A nanobody against a bacterial HTH cro/C1-type domain-containing protein

A lone aspartate sat among the aromatic and aliphatic side chains of a largely helical site on the target, a bacterial HTH cro/C1-type domain-containing protein. Facing it was a 118-residue nanobody, the binder.

Target sequence: MSNSSTTTDADRIDPIHPGEVLMEDFIEGFGITQNKLATAIGVPPRRINEIVHGKRGITADTAVRLAKYFGTSAELWMNLQSHYELRLERRALREQLESIVPLQSVA

Starting nanobody: EVQLVESGGGLVQPGGSLTLSCAASGSTSGILFTAWYRQAPGKKRELVAGIEGNRPIAYADSVKGRFTISRDNAKNSVYLQMNSLRAEDTAVYYCAVLQIGDEVKKHWGQGTLVTVSS

Predicted starting complex, target first:
């Protein structure tokens, strides 16, 4: 990949929302519906719909419920969510971050 | 970039067994889970089984009790043991990983054909 700057290609790619993983790899992957998932984990169907459409993040509450149902760790979901949030924030704060001078740790 | 190489596909009679292998190489840090998918002609790709670390996370209902997913950490490989094979198991089987690094990416192997026929 060509790197004319450290922010060009990575910052242009929309980060994957955890809802995309939930929808593509789990809901569609196992052939279930959003309503079936919502009922199974005891949440309103609107919560699942908002997550899969990228309108709602995965909270720790939801992560634990998903982990129990699908047999994953809760950390799988929280790691996806944290990565998504950090990618968005680094883009949003690009100019502010250039104003922050590192403390300059010395080995 | 992570690279995935599937092997173990082939022609087998109904009731037979096969073991599929998915060897991962290259940049393997940050793999969140590995899964086997399959795609039969004219059908959508479907999840068969998934594994997080050494812990199986799920099996499709159609394969429960017949297929077992496992991981050999020393060989950096994930296996799908397929027993009691049926004609409807005929498909191209794909190994995939979801990897988190600078980006979250899904990486696919080339696929290995499994044909169950008498």
């Amino acid at each position: 990949m060509s790197n004319s700057s450290t922010t060009t290609d990575a910052d242009r790619i929309d980060p994957i929302h955890p809802g995309e993983v939930l929808m593509e790899d789990f809901i569609e992957g196992f052939g279930i519906t959003q309503n079936k998932l919502a009922t199974a984990i005891g949440v309103p169907p609107r919560r699942i719909n908002e997550i899969v459409h990228g309108k709602r993040g995965i909270t720790a509450d939801t992560a634990v419920r998903l982990a129990k149902y699908f047999g994953t760790s809760a950390e799988l979901w929280m790691n996806l969510q944290s990565h998504y949030e950090l990618r968005l924030e680094r883009r949003a704060l690009r100019e502010q971050l250039e104003s922050i001078v590192p403390l300059q740790s010395v080995a | 970039e992570v690279q995935l190489v599937e092997s173990g596909g082939g022609l087998v009679q109904p009731g037979g067994s096969l073991t599929l292998s998915c060897a991962a190489s290259g940049s393997t840090s940050g793999i969140l889970f590995t899964a086997w998918y399959r795609q039969a002609p004219g059908k959508k790709r479907e999840l068969v089984a998934g594994i997080e670390g050494n812990r199986p996370i799920a099996y499709a209902d159609s394969v429960k009790g017949r297929f077992t997913i496992s991981r050999d950490n020393a060989k950096n490989s994930v296996y799908l043991q397929m027993n009691s094979l049926r004609a409807e198991d005929t498909a191209v089987y794909y190994c995939a990983v979801l990897q988190i690094g600078d980006e979250v990416k899904k990486h696919w192997g080339q696929g290995t054909l499994v044909t169950v026929s008498s």

Each design was made from, and compared with, the best one so far, called the baseline. All structures were predicted, and every effect came from comparing modelled interfaces rather than from measurement. Numbering is sequential along each chain and follows no antibody scheme.

When introduced into the binder, Y59A improved predicted binding. Both tyrosine and alanine at this CDR2 position only grazed target F30, but the neighboring binder residue A58 gained a backbone-to-backbone hydrogen bond and packing with target F70. Removing the ring probably let the two main chains approach. The substitution was carried forward.

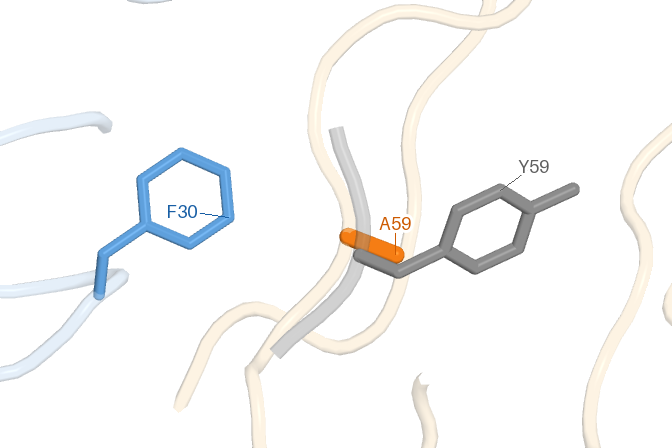
Y59A beside target F30, with the old side chain in gray, the new one in orange and the target in blue. Dashes in these pictures mark polar contacts in a single prediction; a bond that most other predictions lack is treated as absent in the text.

With K106N, the predicted verdict for binding was no change. In CDR3, the lysine's salt bridge to target D25 became a hydrogen bond from asparagine, and binder Y37 lost its own bond to that aspartate. A neutral polar partner apparently served about as well as a charged one. The baseline kept its lysine.

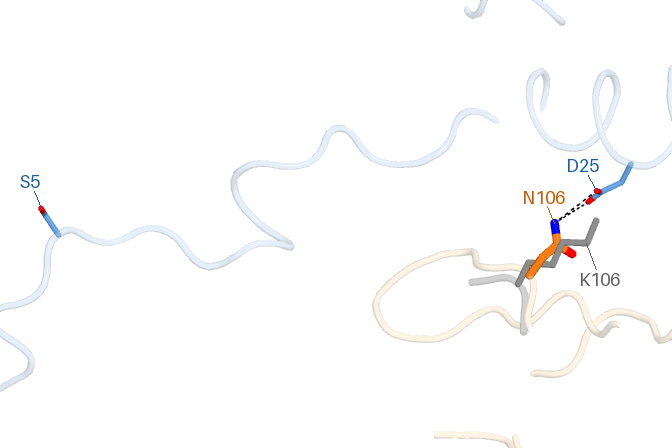
K106N with target S5 and D25.

The modelled grip of the I57L+G101K+K105N variant neither tightened nor loosened. In CDR2, leucine retained the isoleucine's contacts with target F26 and T72 but not G71. In CDR3, residue 101 still bonded through its backbone to target H83, while residue 105 gave up a marginal contact with target D9. None was retained.

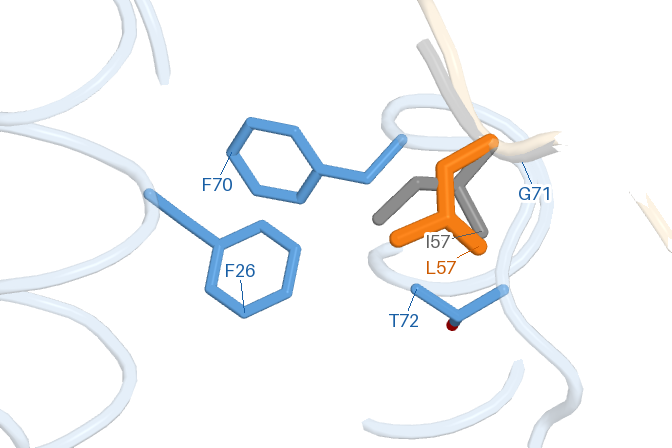
I57L with target F26, F70, G71 and T72.

F33Y+I100M+D102E was evaluated next, and the computed call was favorable. In CDR1, tyrosine kept a ring against target F26 and L76 while its hydroxyl allowed a hydrogen bond to D25. In CDR3, methionine reached target N79 and L80 as well as H83, which isoleucine had already touched, and residue 102 kept its backbone bonds to target H83 and R87. Target L76 also gained contact with binder L32 and lost it with binder E52. The new bond and broader packing were both plausible contributors, but could not be separated. All three substitutions entered the baseline.

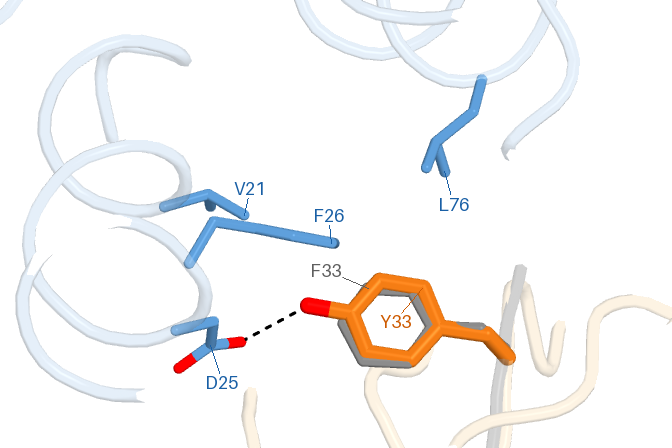
F33Y with target V21, D25, F26 and L76.

For E52Y, the direction of predicted binding was steeply downward. The CDR2 glutamate had formed hydrogen bonds with both the backbone and the side chain of target S73. Tyrosine kept a side-chain bond and added contact with target L76, but lost the backbone bond. A carboxylate can accept bonds from an amide and a hydroxyl together, an arrangement the bulky phenol seemingly could not reproduce.

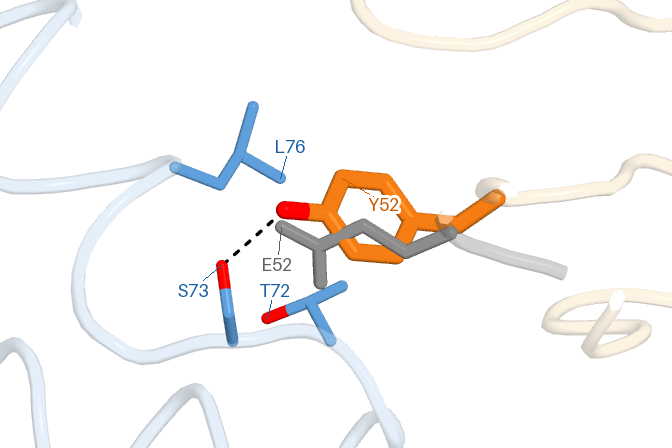
E52Y with target T72, S73 and L76.

K106N, tried again on the newer baseline, left predicted affinity where it was. The lysine's packing and salt bridge with target D25 gave way to a hydrogen bond, again suggesting that a positive charge was dispensable here. Lysine stayed.

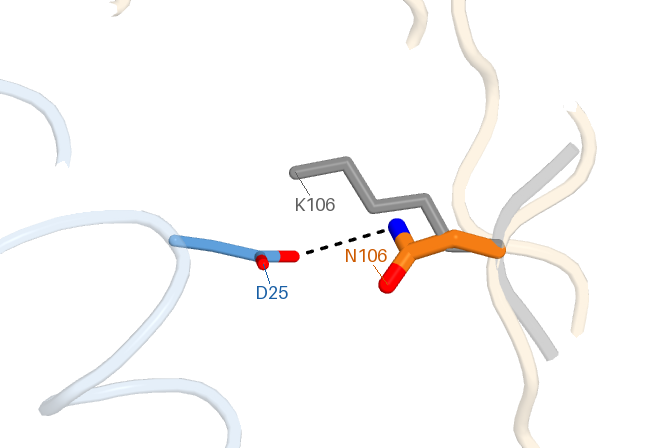
K106N with target D25.

When placed in the binder, E52R impaired predicted binding. The nanobody adopted a different pose, in which the bonds to target S73 were gone and arginine formed salt bridges with target E20, E24 and D25. These ion pairs belonged to a rearranged interface and apparently did not make up for the one abandoned.

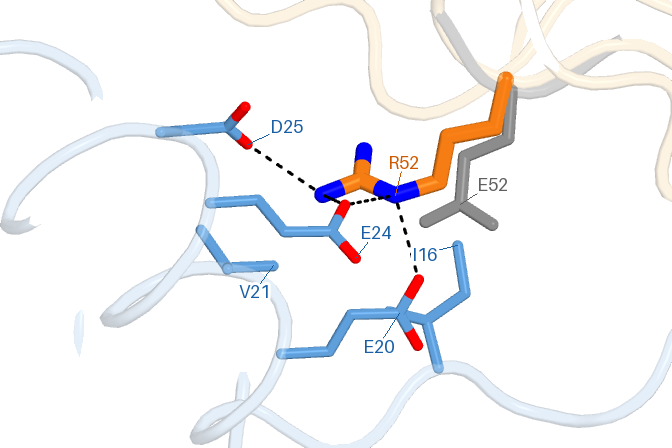
E52R with target E20, E24 and D25, the old binder laid onto the new pose.

The computed verdict on G101Y was no change in binding. This CDR3 position engaged target H83 through its backbone before and after, and the added ring found no partner. Glycine was kept.

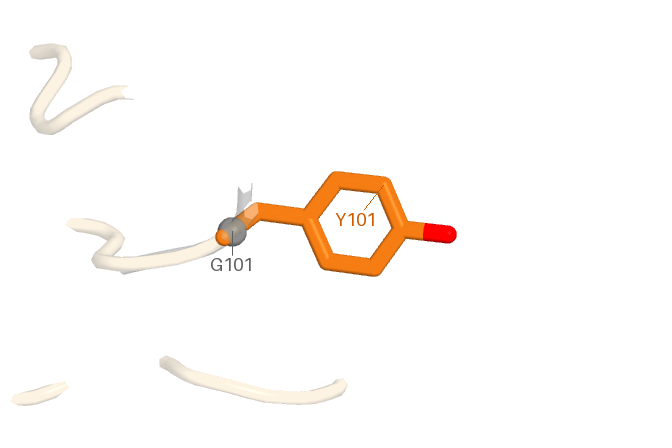
G101Y, with no target residue close enough to be drawn.

The predicted grip of the R55L+V104I+K106L variant loosened greatly. In CDR2, the arginine's hydrogen bond to the backbone of target T72 gave way to glancing contacts. In CDR3, isoleucine still lay against target L80 and H83 but lost I16, and leucine at 106 scarcely reached target D25, ending the salt bridge. Stripping polar partners from two places may have been costly, although no single substitution could be blamed.

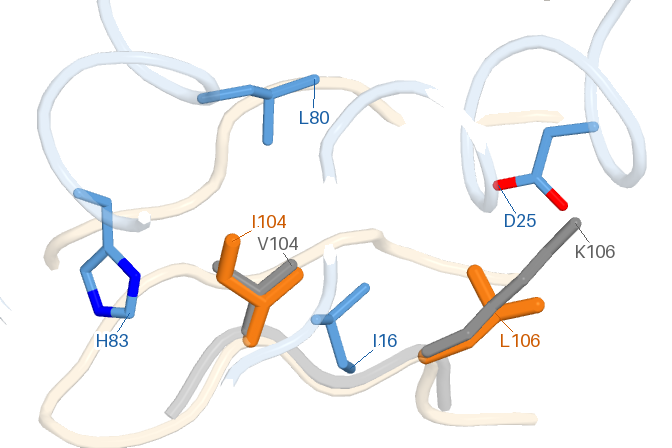
V104I+K106L with target I16, D25, L80 and H83.

R55S+E103M+V104A was assessed for binding, and the predicted call was unfavorable. Serine lost the bond to target T72, and alanine only brushed target I16 and L80, where valine had nestled against both and H83. Binder M100 also lost target N79. Methionine at 103 gained contact with target P15, and binder E102 formed a salt bridge with target R87, but these additions seemed insufficient to offset the losses.

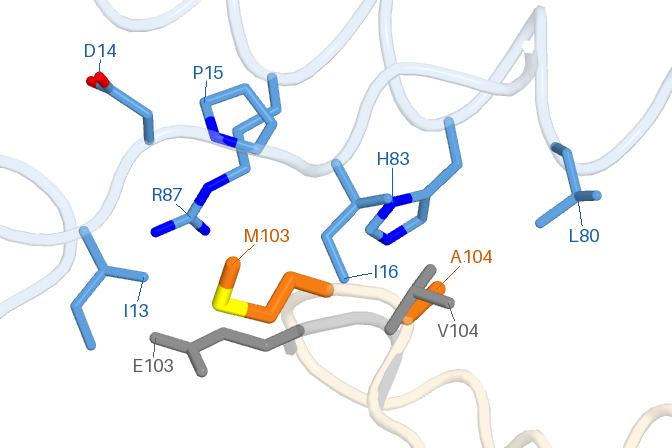
E103M+V104A with target P15, I16, L80, H83 and R87.

For A58G, predicted binding moved in neither direction. The CDR2 alanine's backbone bond and packing with target F70 disappeared, leaving a faint contact with target F30, and binder framework residue L47 lost its backbone bond to target G29. The contacts did not explain this tolerance, which cautioned against crediting the earlier Y59A gain wholly to those F70 contacts. Alanine remained.

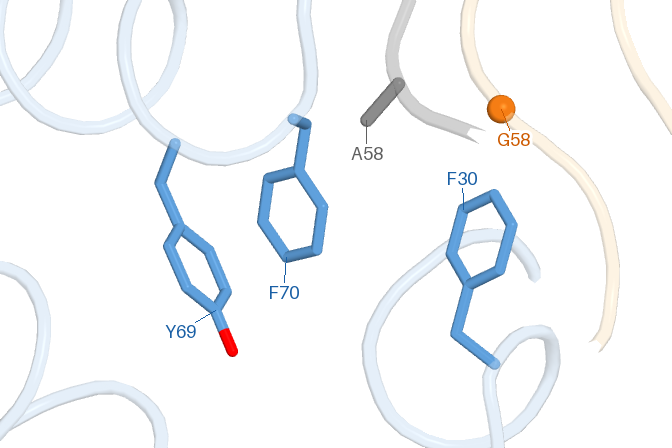
A58G with target F30, Y69 and F70.

L98F diminished predicted affinity relative to the baseline. Either side chain at this CDR3 position rested against target V21, but contacts shifted elsewhere: target L76 traded binder L32 for binder E52, and binder R55 settled against target S73. The larger ring may have disturbed the surrounding fit without gaining a partner of its own.

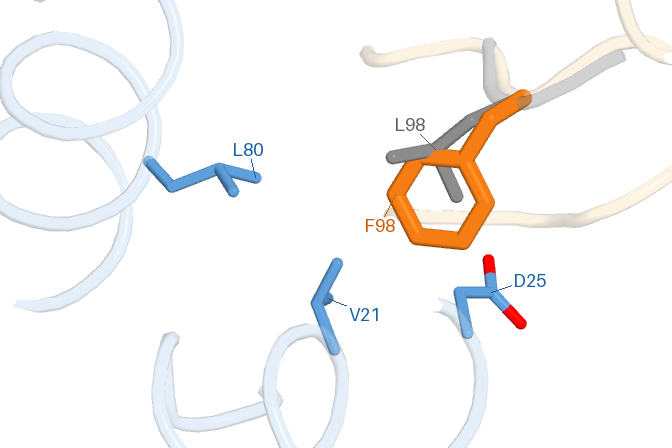
L98F with target V21, D25 and L80.

Introduced together, Y33F+A59Y+K106M severely impaired predicted binding. Target D25 lost both the hydrogen bond from binder residue 33 and the salt bridge from residue 106, and now lay against two nonpolar side chains, a poor setting for a carboxylate. The restored binder Y59 still only skimmed target F30, while binder A58 lost its packing with target F70, and binder residues 32 and 33 lost target L76. Any of these changes could have contributed.

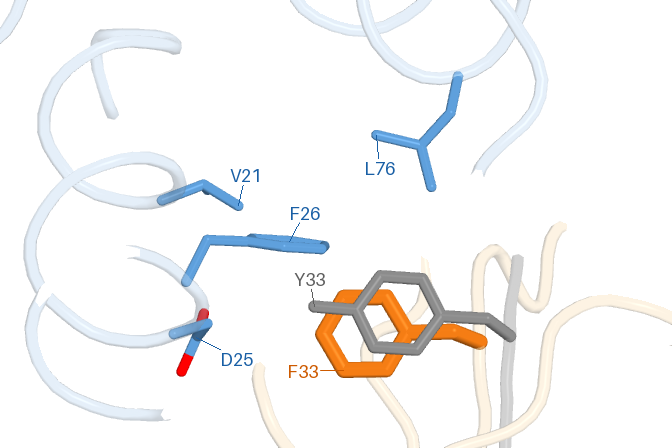
Y33F with target V21, D25, F26 and L76.

With E103F, the modelled verdict was unchanged binding. The CDR3 glutamate had made only passing contact with target I13, H83 and R87, whereas phenylalanine lay against A10, I13 and R87. Extra packing at this edge of the site apparently counted for little, and the substitution was set aside.

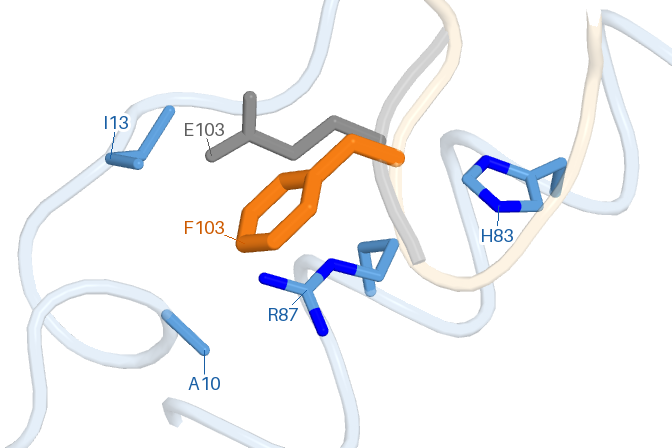
E103F with target A10, I13, H83 and R87.

The computed grip of the G101D variant was neither tighter nor looser. The backbone bond to target H83 persisted, as it had with lysine and tyrosine, consistent with a contact indifferent to the side chain. The baseline was unchanged.

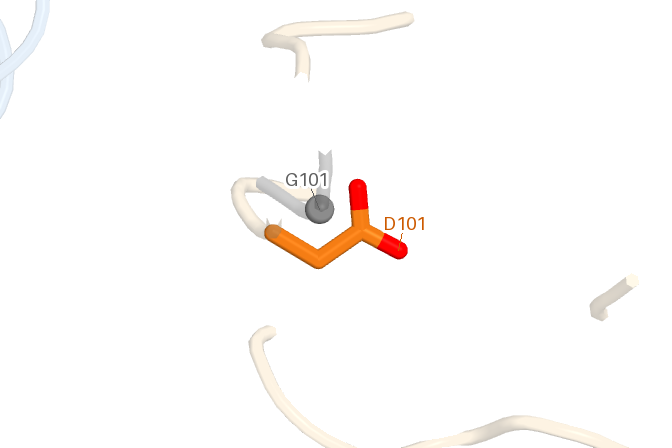
G101D, with no target residue near enough to appear.

E52G was evaluated, and the predicted call was strongly unfavorable. Without a side chain, the position lost its bonds and packing with target S73 and made no lasting contact. Since glycine added no bulk, crowding alone could not account for the results here. All three replacements had lost the bond to the serine's backbone, making it the likely common factor.

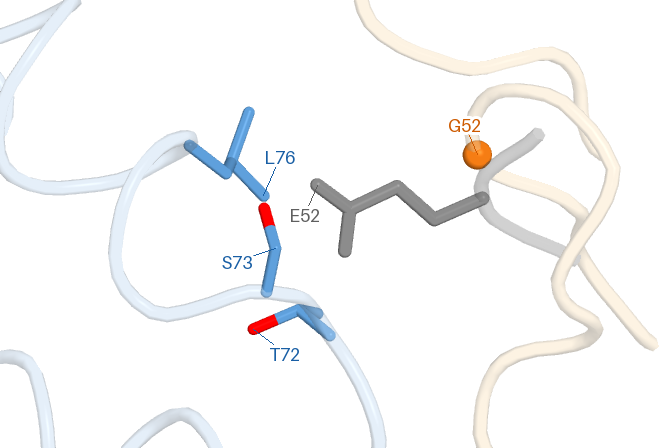
E52G with target T72, S73 and L76.

For I57M, the direction of predicted binding was upward. Methionine touched the same target residues as isoleucine, F26, G71 and T72, so the contacts alone did not explain the gain. Its flexible, unbranched chain may have fitted this surface better than isoleucine or the leucine tried earlier in combination. The substitution was carried forward.

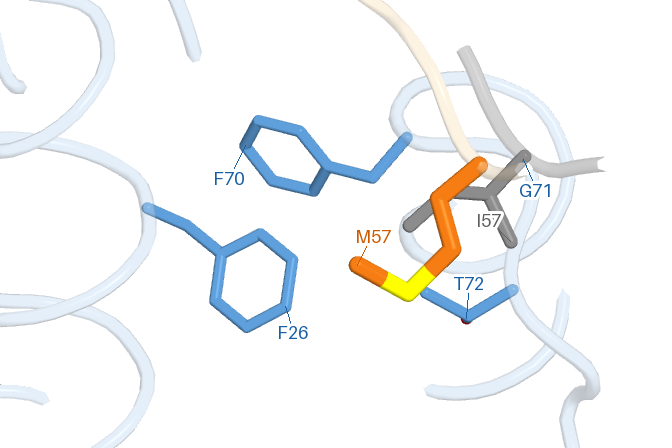
I57M with target F26, F70, G71 and T72.

E103D retained the predicted affinity of the baseline. Aspartate formed a salt bridge with target R87, where glutamate had only grazed that residue and H83. As with phenylalanine, a new contact here brought no benefit, perhaps because the position was exposed to solvent. Glutamate stayed.

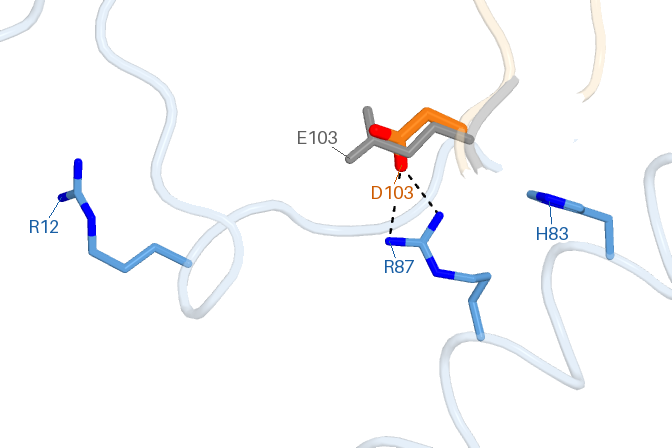
E103D with target R12, H83 and R87.

The best design overall carried F33Y+I57M+Y59A+I100M+D102E. It was predicted to bind far better than the starting nanobody, and its interface was modelled with confidence.

Final nanobody: EVQLVESGGGLVQPGGSLTLSCAASGSTSGILYTAWYRQAPGKKRELVAGIEGNRPMAAADSVKGRFTISRDNAKNSVYLQMNSLRAEDTAVYYCAVLQMGEEVKKHWGQGTLVTVSS

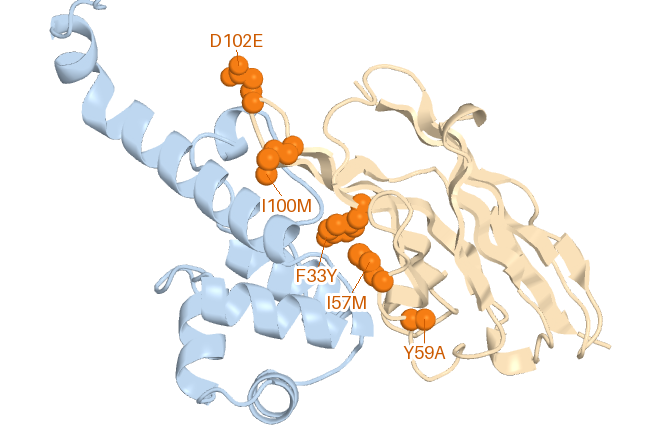
The whole final complex, with the target in pale blue, the binder in pale orange and the side chains that differ from the start as orange spheres.

The predictions favored a binder that covered the target's nonpolar surface while satisfying the polar groups within it. The clearest preference was for glutamate at binder position 52, bonded to both the backbone and the side chain of target S73. Target D25 was best served by polar partners, with tyrosine at binder position 33 and lysine or asparagine at 106. Around these, the favored design placed methionine at 57 against target F26, leucine at 98 against V21, and methionine at 100 and valine at 104 against L80 and H83, although the last two positions were never varied alone. Binder L32 and L47 added packing but went untested, and alanine was preferred to tyrosine at 59.

The predictions disfavored replacing binder E52, putting phenylalanine at 98, and combinations that removed binder R55 or made position 106 nonpolar. Binder positions 101 and 102 engaged the target through their backbones, and neither new side chains at 101 nor extra contacts from 103 brought a predicted gain.